# Fitting a minibinder to NADH-quinone oxidoreductase

The binder covers a surface of NADH-quinone oxidoreductase made of strands, a short stretch of helix and long loops, where hydrophobic patches lie among charged side chains. All structures and binding effects here are computed predictions, however plausible they look.

Target sequence: MTRALSGEDVARRINEAHPDTAIHNNDTDVWIRPAAILEVSEFLNSDPDLNFSFLNAVTAVDYVEYFELVYHLVSMQNNTSVVIKSKVLGREELSAPSVISVWQGADLQEREIWDLMGIHFEGHPNMKRVLLWEGFPGHPLRKDFLE

Starting binder, 86 residues: MDVEKLKELIKELKKDVREESKKPNSNKNYVFFEGIVAHLLEKLVAIGIYDLDVLRSLLEAGKKFGEKIGSKKFVKRIEEIEEVVN

Modelled complex:
Amino acid sequence: MTRALSGEDVARRINEAHPDTAIHNNDTDVWIRPAAILEVSEFLNSDPDLNFSFLNAVTAVDYVEYFELVYHLVSMQNNTSVVIKSKVLGREELSAPSVISVWQGADLQEREIWDLMGIHFEGHPNMKRVLLWEGFPGHPLRKDFLE
Amino acid sequence: MDVEKLKELIKELKKDVREESKKPNSNKNYVFFEGIVAHLLEKLVAIGIYDLDVLRSLLEAGKKFGEKIGSKKFVKRIEEIEEVVN
Repeated sequence: MTRALSGEDVARRINEAHPDTAIHNNDTDVWIRPAAILEVSEFLNSDPDLNFSFLNAVTAVDYVEYFELVYHLVSMQNNTSVVIKSKVLGREELSAPSVISVWQGADLQEREIWDLMGIHFEGHPNMKRVLLWEGFPGHPLRKDFLE
Repeated sequence: MDVEKLKELIKELKKDVREESKKPNSNKNYVFFEGIVAHLLEKLVAIGIYDLDVLRSLLEAGKKFGEKIGSKKFVKRIEEIEEVVN
């Protein structure tokens, strides 16, 4: 239903506002440095033309060598969408900035990623497990969980 | 990708997990885990997220878990879903 914006165009807009922040793109997706997730999210939400007012989903993928956060953003005003991605290196003590201050819809979704993948969201006010019980050992969507 | 077939298979997966959860001697932790996989698949499809890497990652995790615990019916359902996604 939404029109997907060009990844190249969005990457250019991000870098105009925050130089050297969008590091790669394809036709539909933009990769950003993980340290810049919050400032990019603030820009994408607040820019009057881009106006990405709705976080449709945030998900994570375990690629073994790194984890990848995937943000599916929607502008309700423009009926547009974009996919923002960020690689989180390593497998231990993983963290990324929370975007809960930009989109309240991130609250439970970031907790789900912490619960299932073990990426901690810095600045989230209640970073606790949401699906699994408190004492559950580990993060079951990791590829090495049962190893 | 045949989205209607995908939705049908996810519904069957949820039904299988629900039926297993009602068995008196089932391992409740294992069934709960299978339920998390089914729930997440349904959620992604319901909100229109068809990112193949996300779907494949979830399916792979579910299949590895099902194989480790010997849940053949769950693994078979995951494999049917993989055929639609791949």

Each trial is compared with the parent sequence, the best design so far. Mutations are always in the binder, whose second and third helices face the target.

## Ala61Arg

What does a long, charged side chain do in helix 3?

Result: Ala61Arg is predicted to be damaging. Alanine packs against target Leu141, whereas the arginine variant has no reliable placement, leaving the cause unclear.

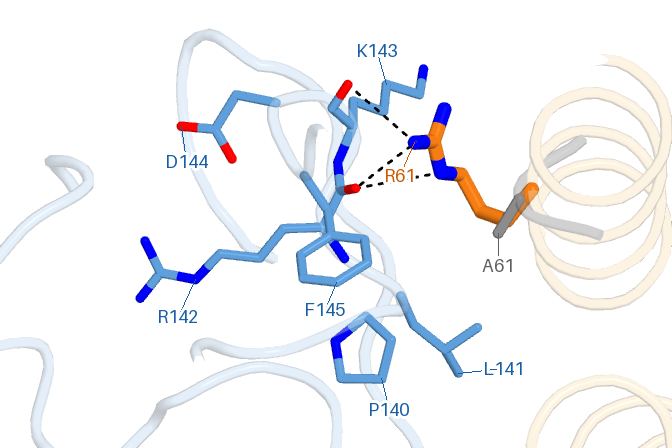
Ala61Arg near target Leu141, Arg142 and Lys143, with the old side chain gray, the new one orange and target residues blue. In every panel, a dashed line is a polar contact in that particular model; the text counts only contacts that most of the models share.

## Leu44Arg

Can helix 2 trade a leucine for a positive charge?

Result: Leu44Arg is predicted to be tolerated. Leucine grazes target Thr59, and arginine only brushes Thr59 and Glu112, suggesting a peripheral position. The parent stays.

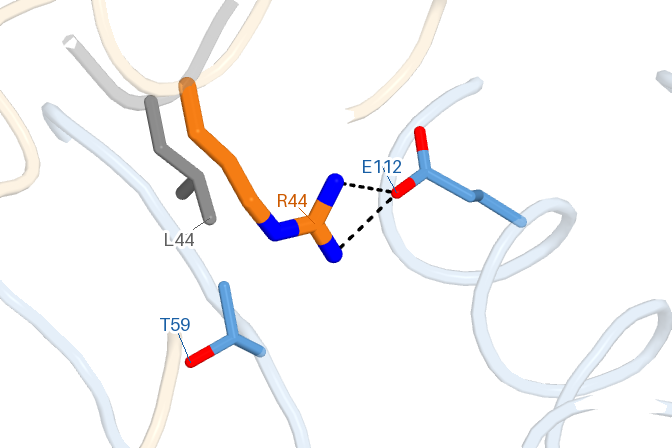
Leu44Arg beside target Thr59 and Glu112.

## Ile47Ser + Ile49Phe

What if helix 2 gains a small polar residue and the following loop an aromatic ring?

Result: The modelled interaction gets weaker. In the parent, Ile47 skims target Asn56 and Ala57, while Ile49 rests on target Ala57 and His72. The variant cannot be placed confidently, and either mutation could be responsible.

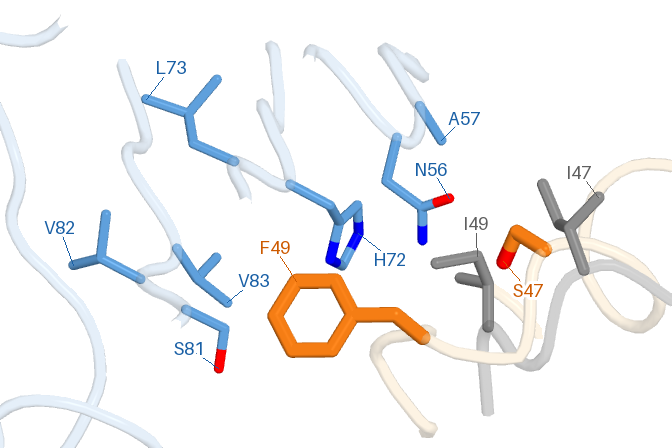
Ile47Ser + Ile49Phe near target Asn56, Ala57 and His72.

## Leu40Phe

Is there room for a ring midway along helix 2?

Result: Leu40Phe leaves the modelled interaction about unchanged. Light contact with target Glu112, Leu116 and Leu141 becomes packing against Glu112, Leu116 and Leu131. However, binder Ile36 loses target Leu131 and binder Ile49 loses target Ala57, perhaps cancelling the gain. The parent stays.

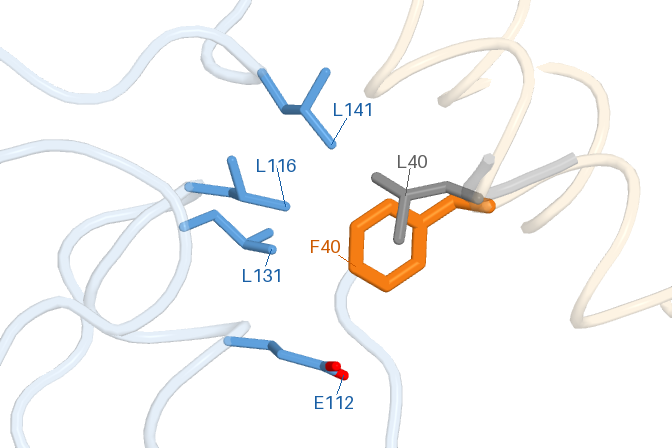
Leu40Phe among target Glu112, Leu116, Leu131 and Leu141.

## Ile36Met

Can a flexible side chain replace a branched one in helix 2?

Result: This mutation is predicted to be damaging. Isoleucine nestles against target Leu116, Leu131 and Leu132, while methionine yields no dependable complex. Hydrophobicity alone seems insufficient here.

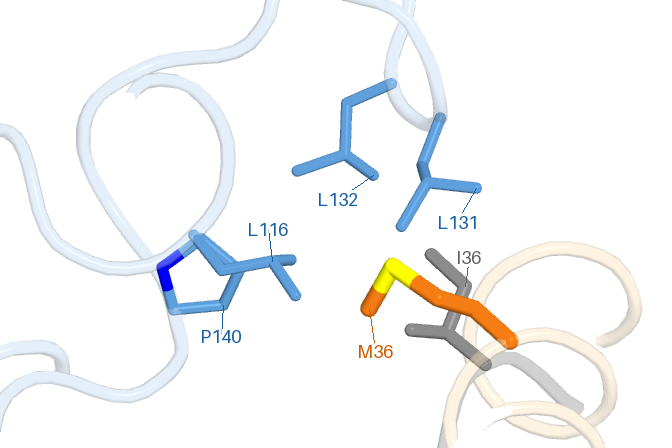
Ile36Met near target Leu116, Leu131 and Leu132.

## Asn29Phe

What happens when a polar residue early in helix 2 turns aromatic?

Result: The modelled interaction gets stronger. Asparagine lies against target Trp133; phenylalanine keeps that contact and also reaches target Phe136. A nonpolar ring probably suits these aromatic neighbours better than an amide. Asn29Phe joins the parent sequence.

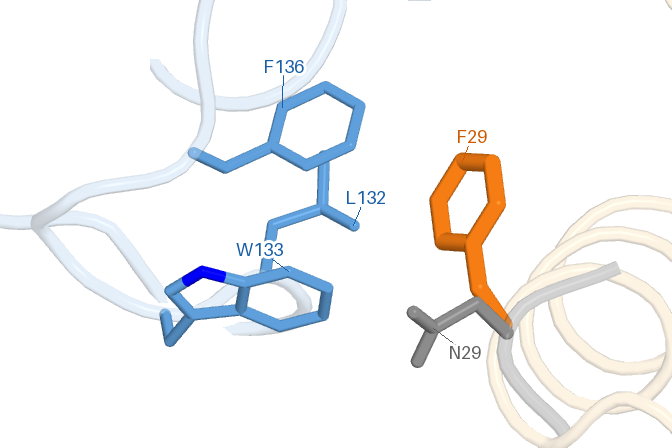
Asn29Phe beside target Trp133 and Phe136.

## Ile36Val + Ile47Leu

How do two conservative changes in helix 2 fare?

Result: Together they are predicted to be damaging. The shorter Val36 retains target Leu116 but loses Leu131 and Leu132. Binder Leu47 forms a backbone hydrogen bond to target Asn56, which isoleucine only grazed. Lost hydrophobic packing may outweigh that bond, though the effects are not separated.

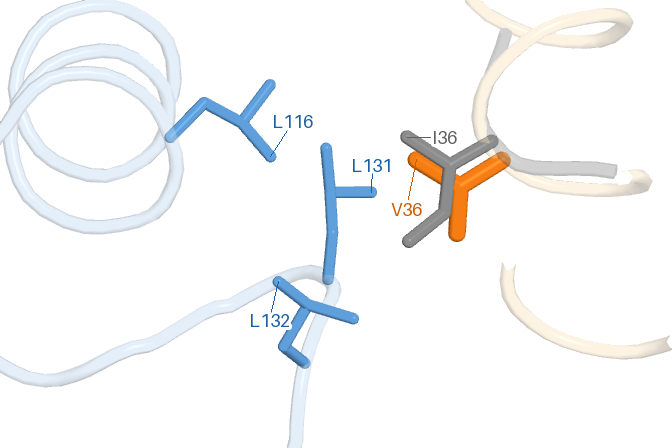
Ile36Val near target Leu116, Leu131 and Leu132.

## Ile49Phe

What does this loop mutation do by itself?

Result: Ile49Phe makes the modelled interaction weaker. The ring keeps target Ala57 and His72 and adds Thr59. Elsewhere, binder Ile36 loses target Leu131, and binder Lys68 loses a hydrogen bond to the backbone of target Leu146. The extra bulk may shift the whole binder.

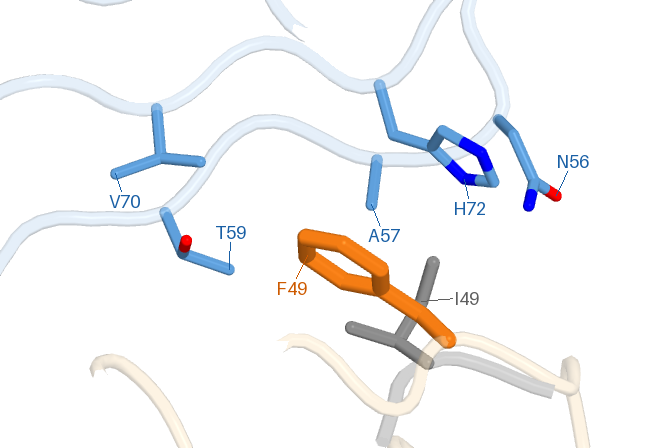
Ile49Phe near target Ala57, Thr59 and His72.

## Tyr30Leu + Ala61Arg

What if the helix 3 arginine returns alongside a leucine in helix 2?

Result: The pair is predicted to be advantageous. Tyr30 has no lasting target contact, and Leu30 just brushes target Leu146. Where alanine met only target Leu141, Arg61 lies along Leu141, Arg142 and Lys143, hydrogen bonding to the backbone of the latter two. Binder Phe33 gains target Phe145 and binder Phe65 gains target Pro140, although binder Phe29, Leu58 and Lys64 lose contacts.

Both mutations are carried forward. Ala61Arg alone was unfavorable in the starting design, so its effect seems to depend on the surrounding sequence.

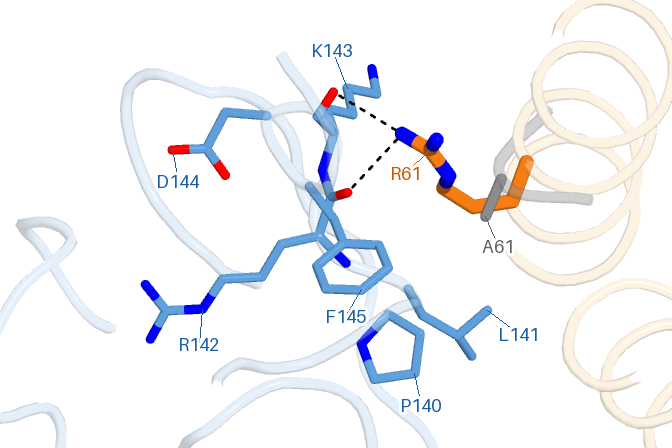
Ala61Arg along the target loop from Pro140 to Phe145.

## His39Tyr + Leu40Ala

Can helix 2 grow at one position and shrink at the next?

Result: The modelled interaction gets much weaker. His39 only grazes target Glu112, whereas tyrosine hydrogen bonds to it and packs against it and target Leu131. Ala40 gives up leucine's light contacts with target Glu112, Leu116 and Leu141. Despite added packing elsewhere, a cavity or a crowded tyrosine may be costly; the contacts do not settle which.

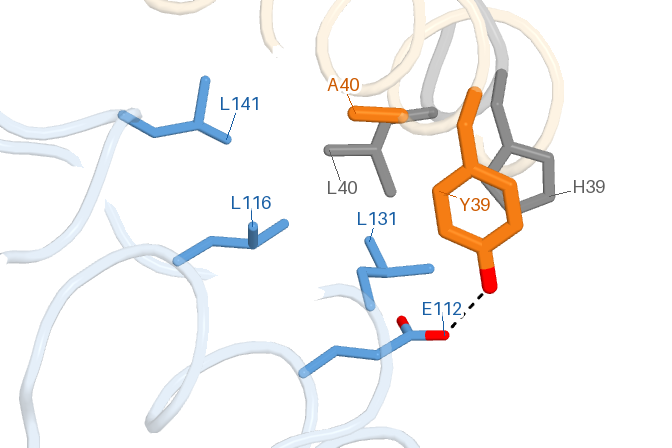
His39Tyr + Leu40Ala near target Glu112, Leu116, Leu131 and Leu141.

## Phe33Trp

Does a larger ring suit this helix 2 position?

Result: Phe33Trp is predicted to be severely damaging. Phenylalanine sits against target Phe136, Pro140 and Phe145. No convincing arrangement emerges with tryptophan, which may be too bulky.

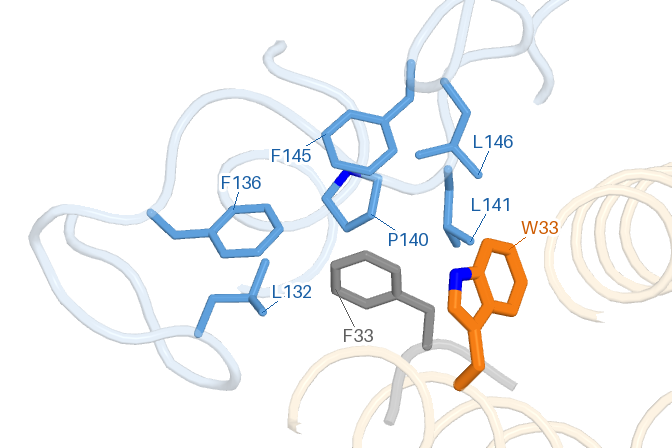
Phe33Trp near target Phe136, Pro140 and Phe145.

## Asp51Asn + Val54Ala

What follows from neutralizing a loop residue and trimming helix 3?

Result: A much weaker modelled interaction follows. In the parent, Asp51 contacts target His72, and Val54 packs on target Thr59 and Val70. The variant has no reliable placement; lost charge, lost packing or both could be responsible.

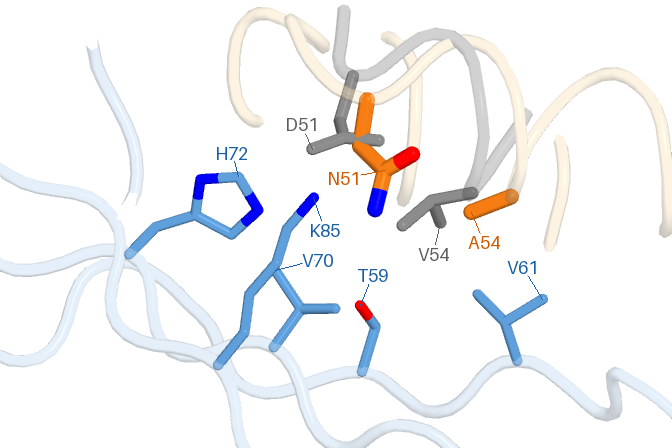
Asp51Asn + Val54Ala near target Thr59, Val70, His72 and Lys85.

## Phe33Ala

What if position 33 keeps only a methyl group?

Result: This is predicted to be highly damaging, and the complex becomes uncertain. Alanine is presumably too short to fill the space that phenylalanine occupies beside target Phe136, Pro140 and Phe145.

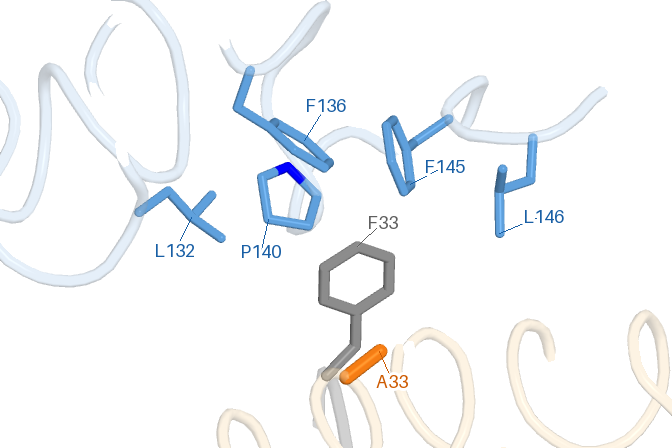
Phe33Ala, laid onto the parent's pose, near target Phe136, Pro140 and Phe145.

## Asp53Phe + Val54Thr

Can neighbours early in helix 3 exchange polar and nonpolar character?

Result: The modelled interaction gets far weaker, with no trustworthy structure. Phenylalanine cannot reproduce Asp53's hydrogen bond to target Tyr63, and threonine adds a hydroxyl where Val54 meets target Thr59 and Val70. Either could hurt.

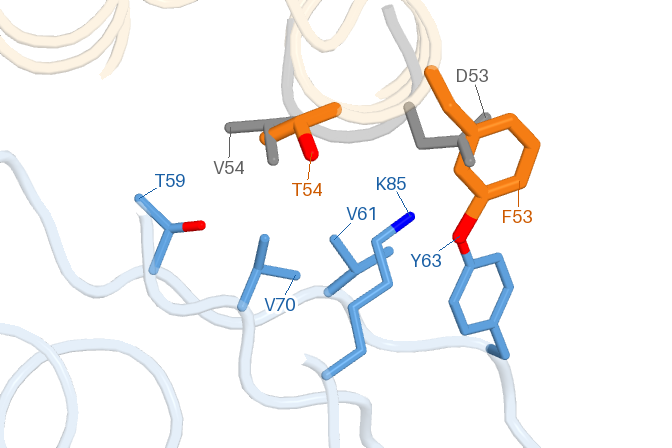
Asp53Phe + Val54Thr near target Thr59, Tyr63 and Val70.

## Leu30Lys

Does position 30 in helix 2 accept a charge?

Result: Leu30Lys is predicted to be very damaging. Leucine's faint contact with target Leu146 disappears, and binder Phe65 loses target Pro140, while binder Phe29, Ile36 and Leu40 gain packing. These shifts hardly explain so large an effect; leucine may help support the binder's own shape.

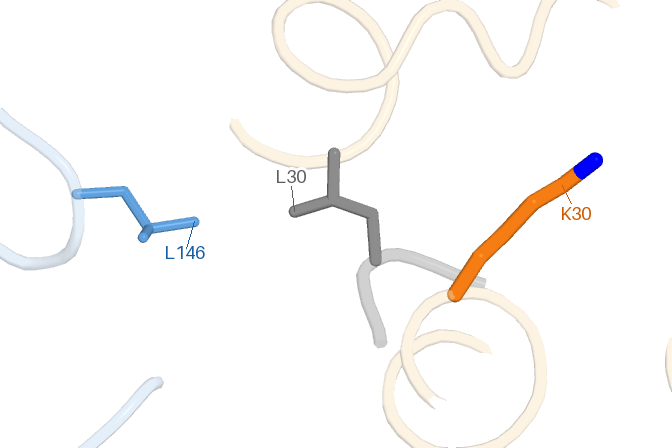
Leu30Lys beside target Leu146.

## Phe29Ala

What happens without the ring at position 29?

Result: The modelled interaction gets much weaker. Phenylalanine leans on target Trp133, and the alanine variant finds no dependable position. This supports the idea that the aromatic patch needs a substantial partner.

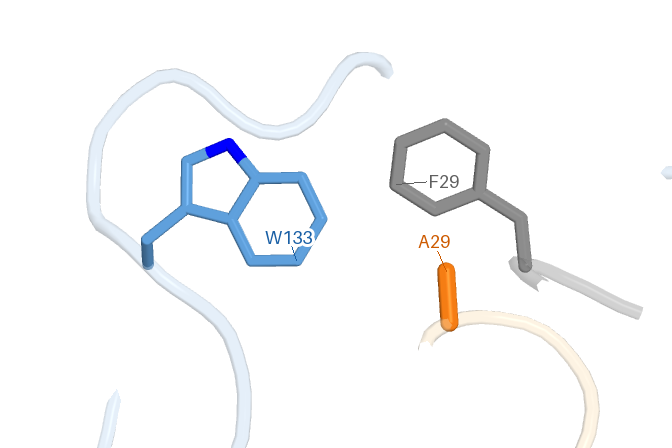
Phe29Ala beside target Trp133.

## Ser57Asn + Arg61Asn

How do two amides fare in helix 3?

Result: They are predicted to be severely damaging. Binder Asn57 keeps serine's contact with target Val61 and adds a hydrogen bond to the backbone of target Asp62. Binder Asn61 bonds to the backbone of target Leu141 but loses arginine's packing and its bonds to target Arg142 and Lys143. Shorter reach is a plausible cause, though not isolated here.

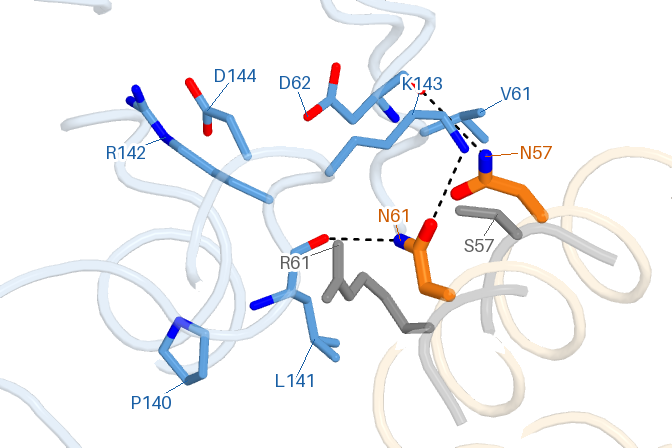
Ser57Asn + Arg61Asn near target Val61, Asp62 and Leu141 to Lys143.

## Arg61Lys

Is a different positive side chain equivalent at position 61?

Result: With lysine, the modelled interaction gets far weaker. It keeps the packing on target Leu141 and the backbone bond to Arg142, but loses Lys143 and the packing on Arg142. Binder Phe65 also loses target Pro140, while binder Phe29 regains target Phe136. Arginine's broad guanidinium group, able to donate hydrogen bonds in several directions, seems to matter beyond its charge.

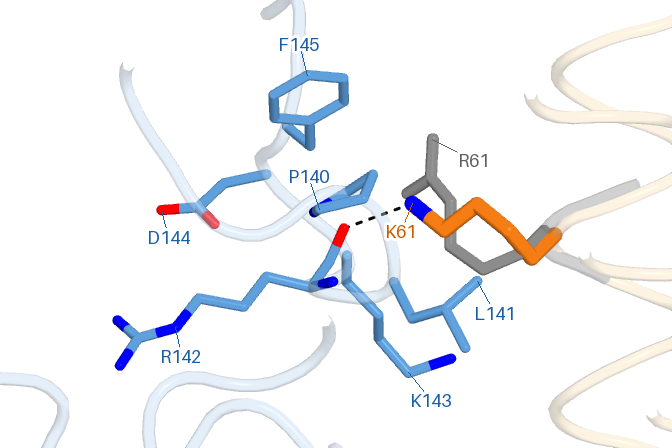
Arg61Lys along the target loop from Pro140 to Phe145.

## Phe33Leu

What does a medium-sized aliphatic residue do at position 33?

Result: Phe33Leu is predicted to be advantageous. Leucine keeps target Pro140 but gives up Phe136 and Phe145. Binder Phe29 now reaches target Phe136, binder Leu58 regains target Leu141, and binder Ile47 forms a backbone hydrogen bond to target Asn56, although binder Ser57 loses target Val61. Leucine may fill the space alanine leaves while letting neighbours settle better than a ring does. It is kept.

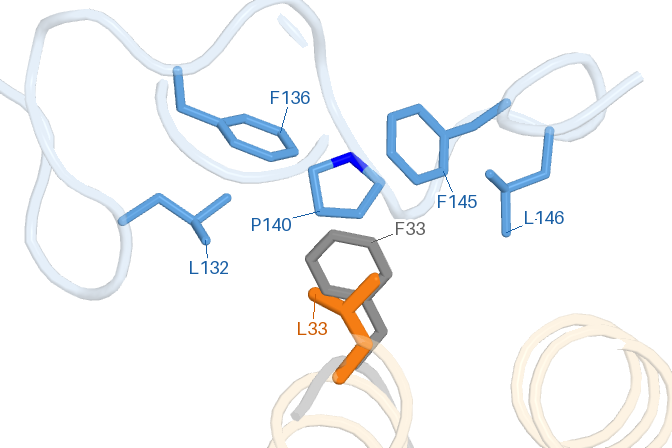
Phe33Leu near target Phe136, Pro140 and Phe145.

## What this target wants

The best design carries Asn29Phe + Tyr30Leu + Phe33Leu + Ala61Arg. Its modelled interaction is far stronger than the starting one, and its interface is confidently predicted.

Final sequence: MDVEKLKELIKELKKDVREESKKPNSNKFLVFLEGIVAHLLEKLVAIGIYDLDVLRSLLERGKKFGEKIGSKKFVKRIEEIEEVVN

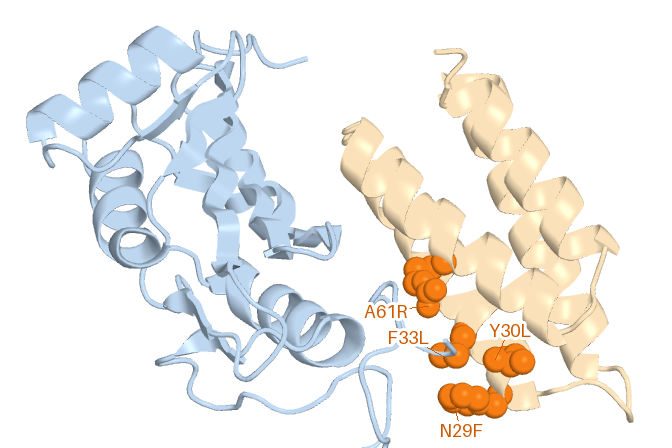
The final complex, with the target pale blue, the binder pale orange and the mutated side chains as orange spheres.

Along helix 2, the predictions favor fitted hydrophobic residues: Phe29 against target Trp133 and Phe136, Leu33 against target Pro140, and Ile36 against target Leu116 and Leu131. They also favor leucine over lysine at binder position 30, despite its minimal contact.

In helix 3, given Leu30 and Phe29, they favor Arg61, which in the final model hydrogen bonds to the backbone of target Pro140, Arg142, Lys143 and Phe145. Binder Leu58 and Phe65 pack against the same loop.

On the target's strands, the predictions favor keeping binder Ile49 and Val54, flanked by binder Asp51 pairing with target Lys85 and binder Asp53 bonding to target Tyr63; of these, only Ile49 is tested alone. Binder Lys43, Glu60 and Lys64 form salt bridges with target Glu112, Lys143 and Glu147, respectively, but their contribution is untested.

Binder positions 40 and 44 allow some latitude, accepting phenylalanine and arginine, respectively. The predictions disfavor alanine at 29 or 33, tryptophan at 33, methionine at 36, phenylalanine at 49 and lysine at 61. Throughout, they favor a side chain that fits the whole interface over one that merely adds local contacts.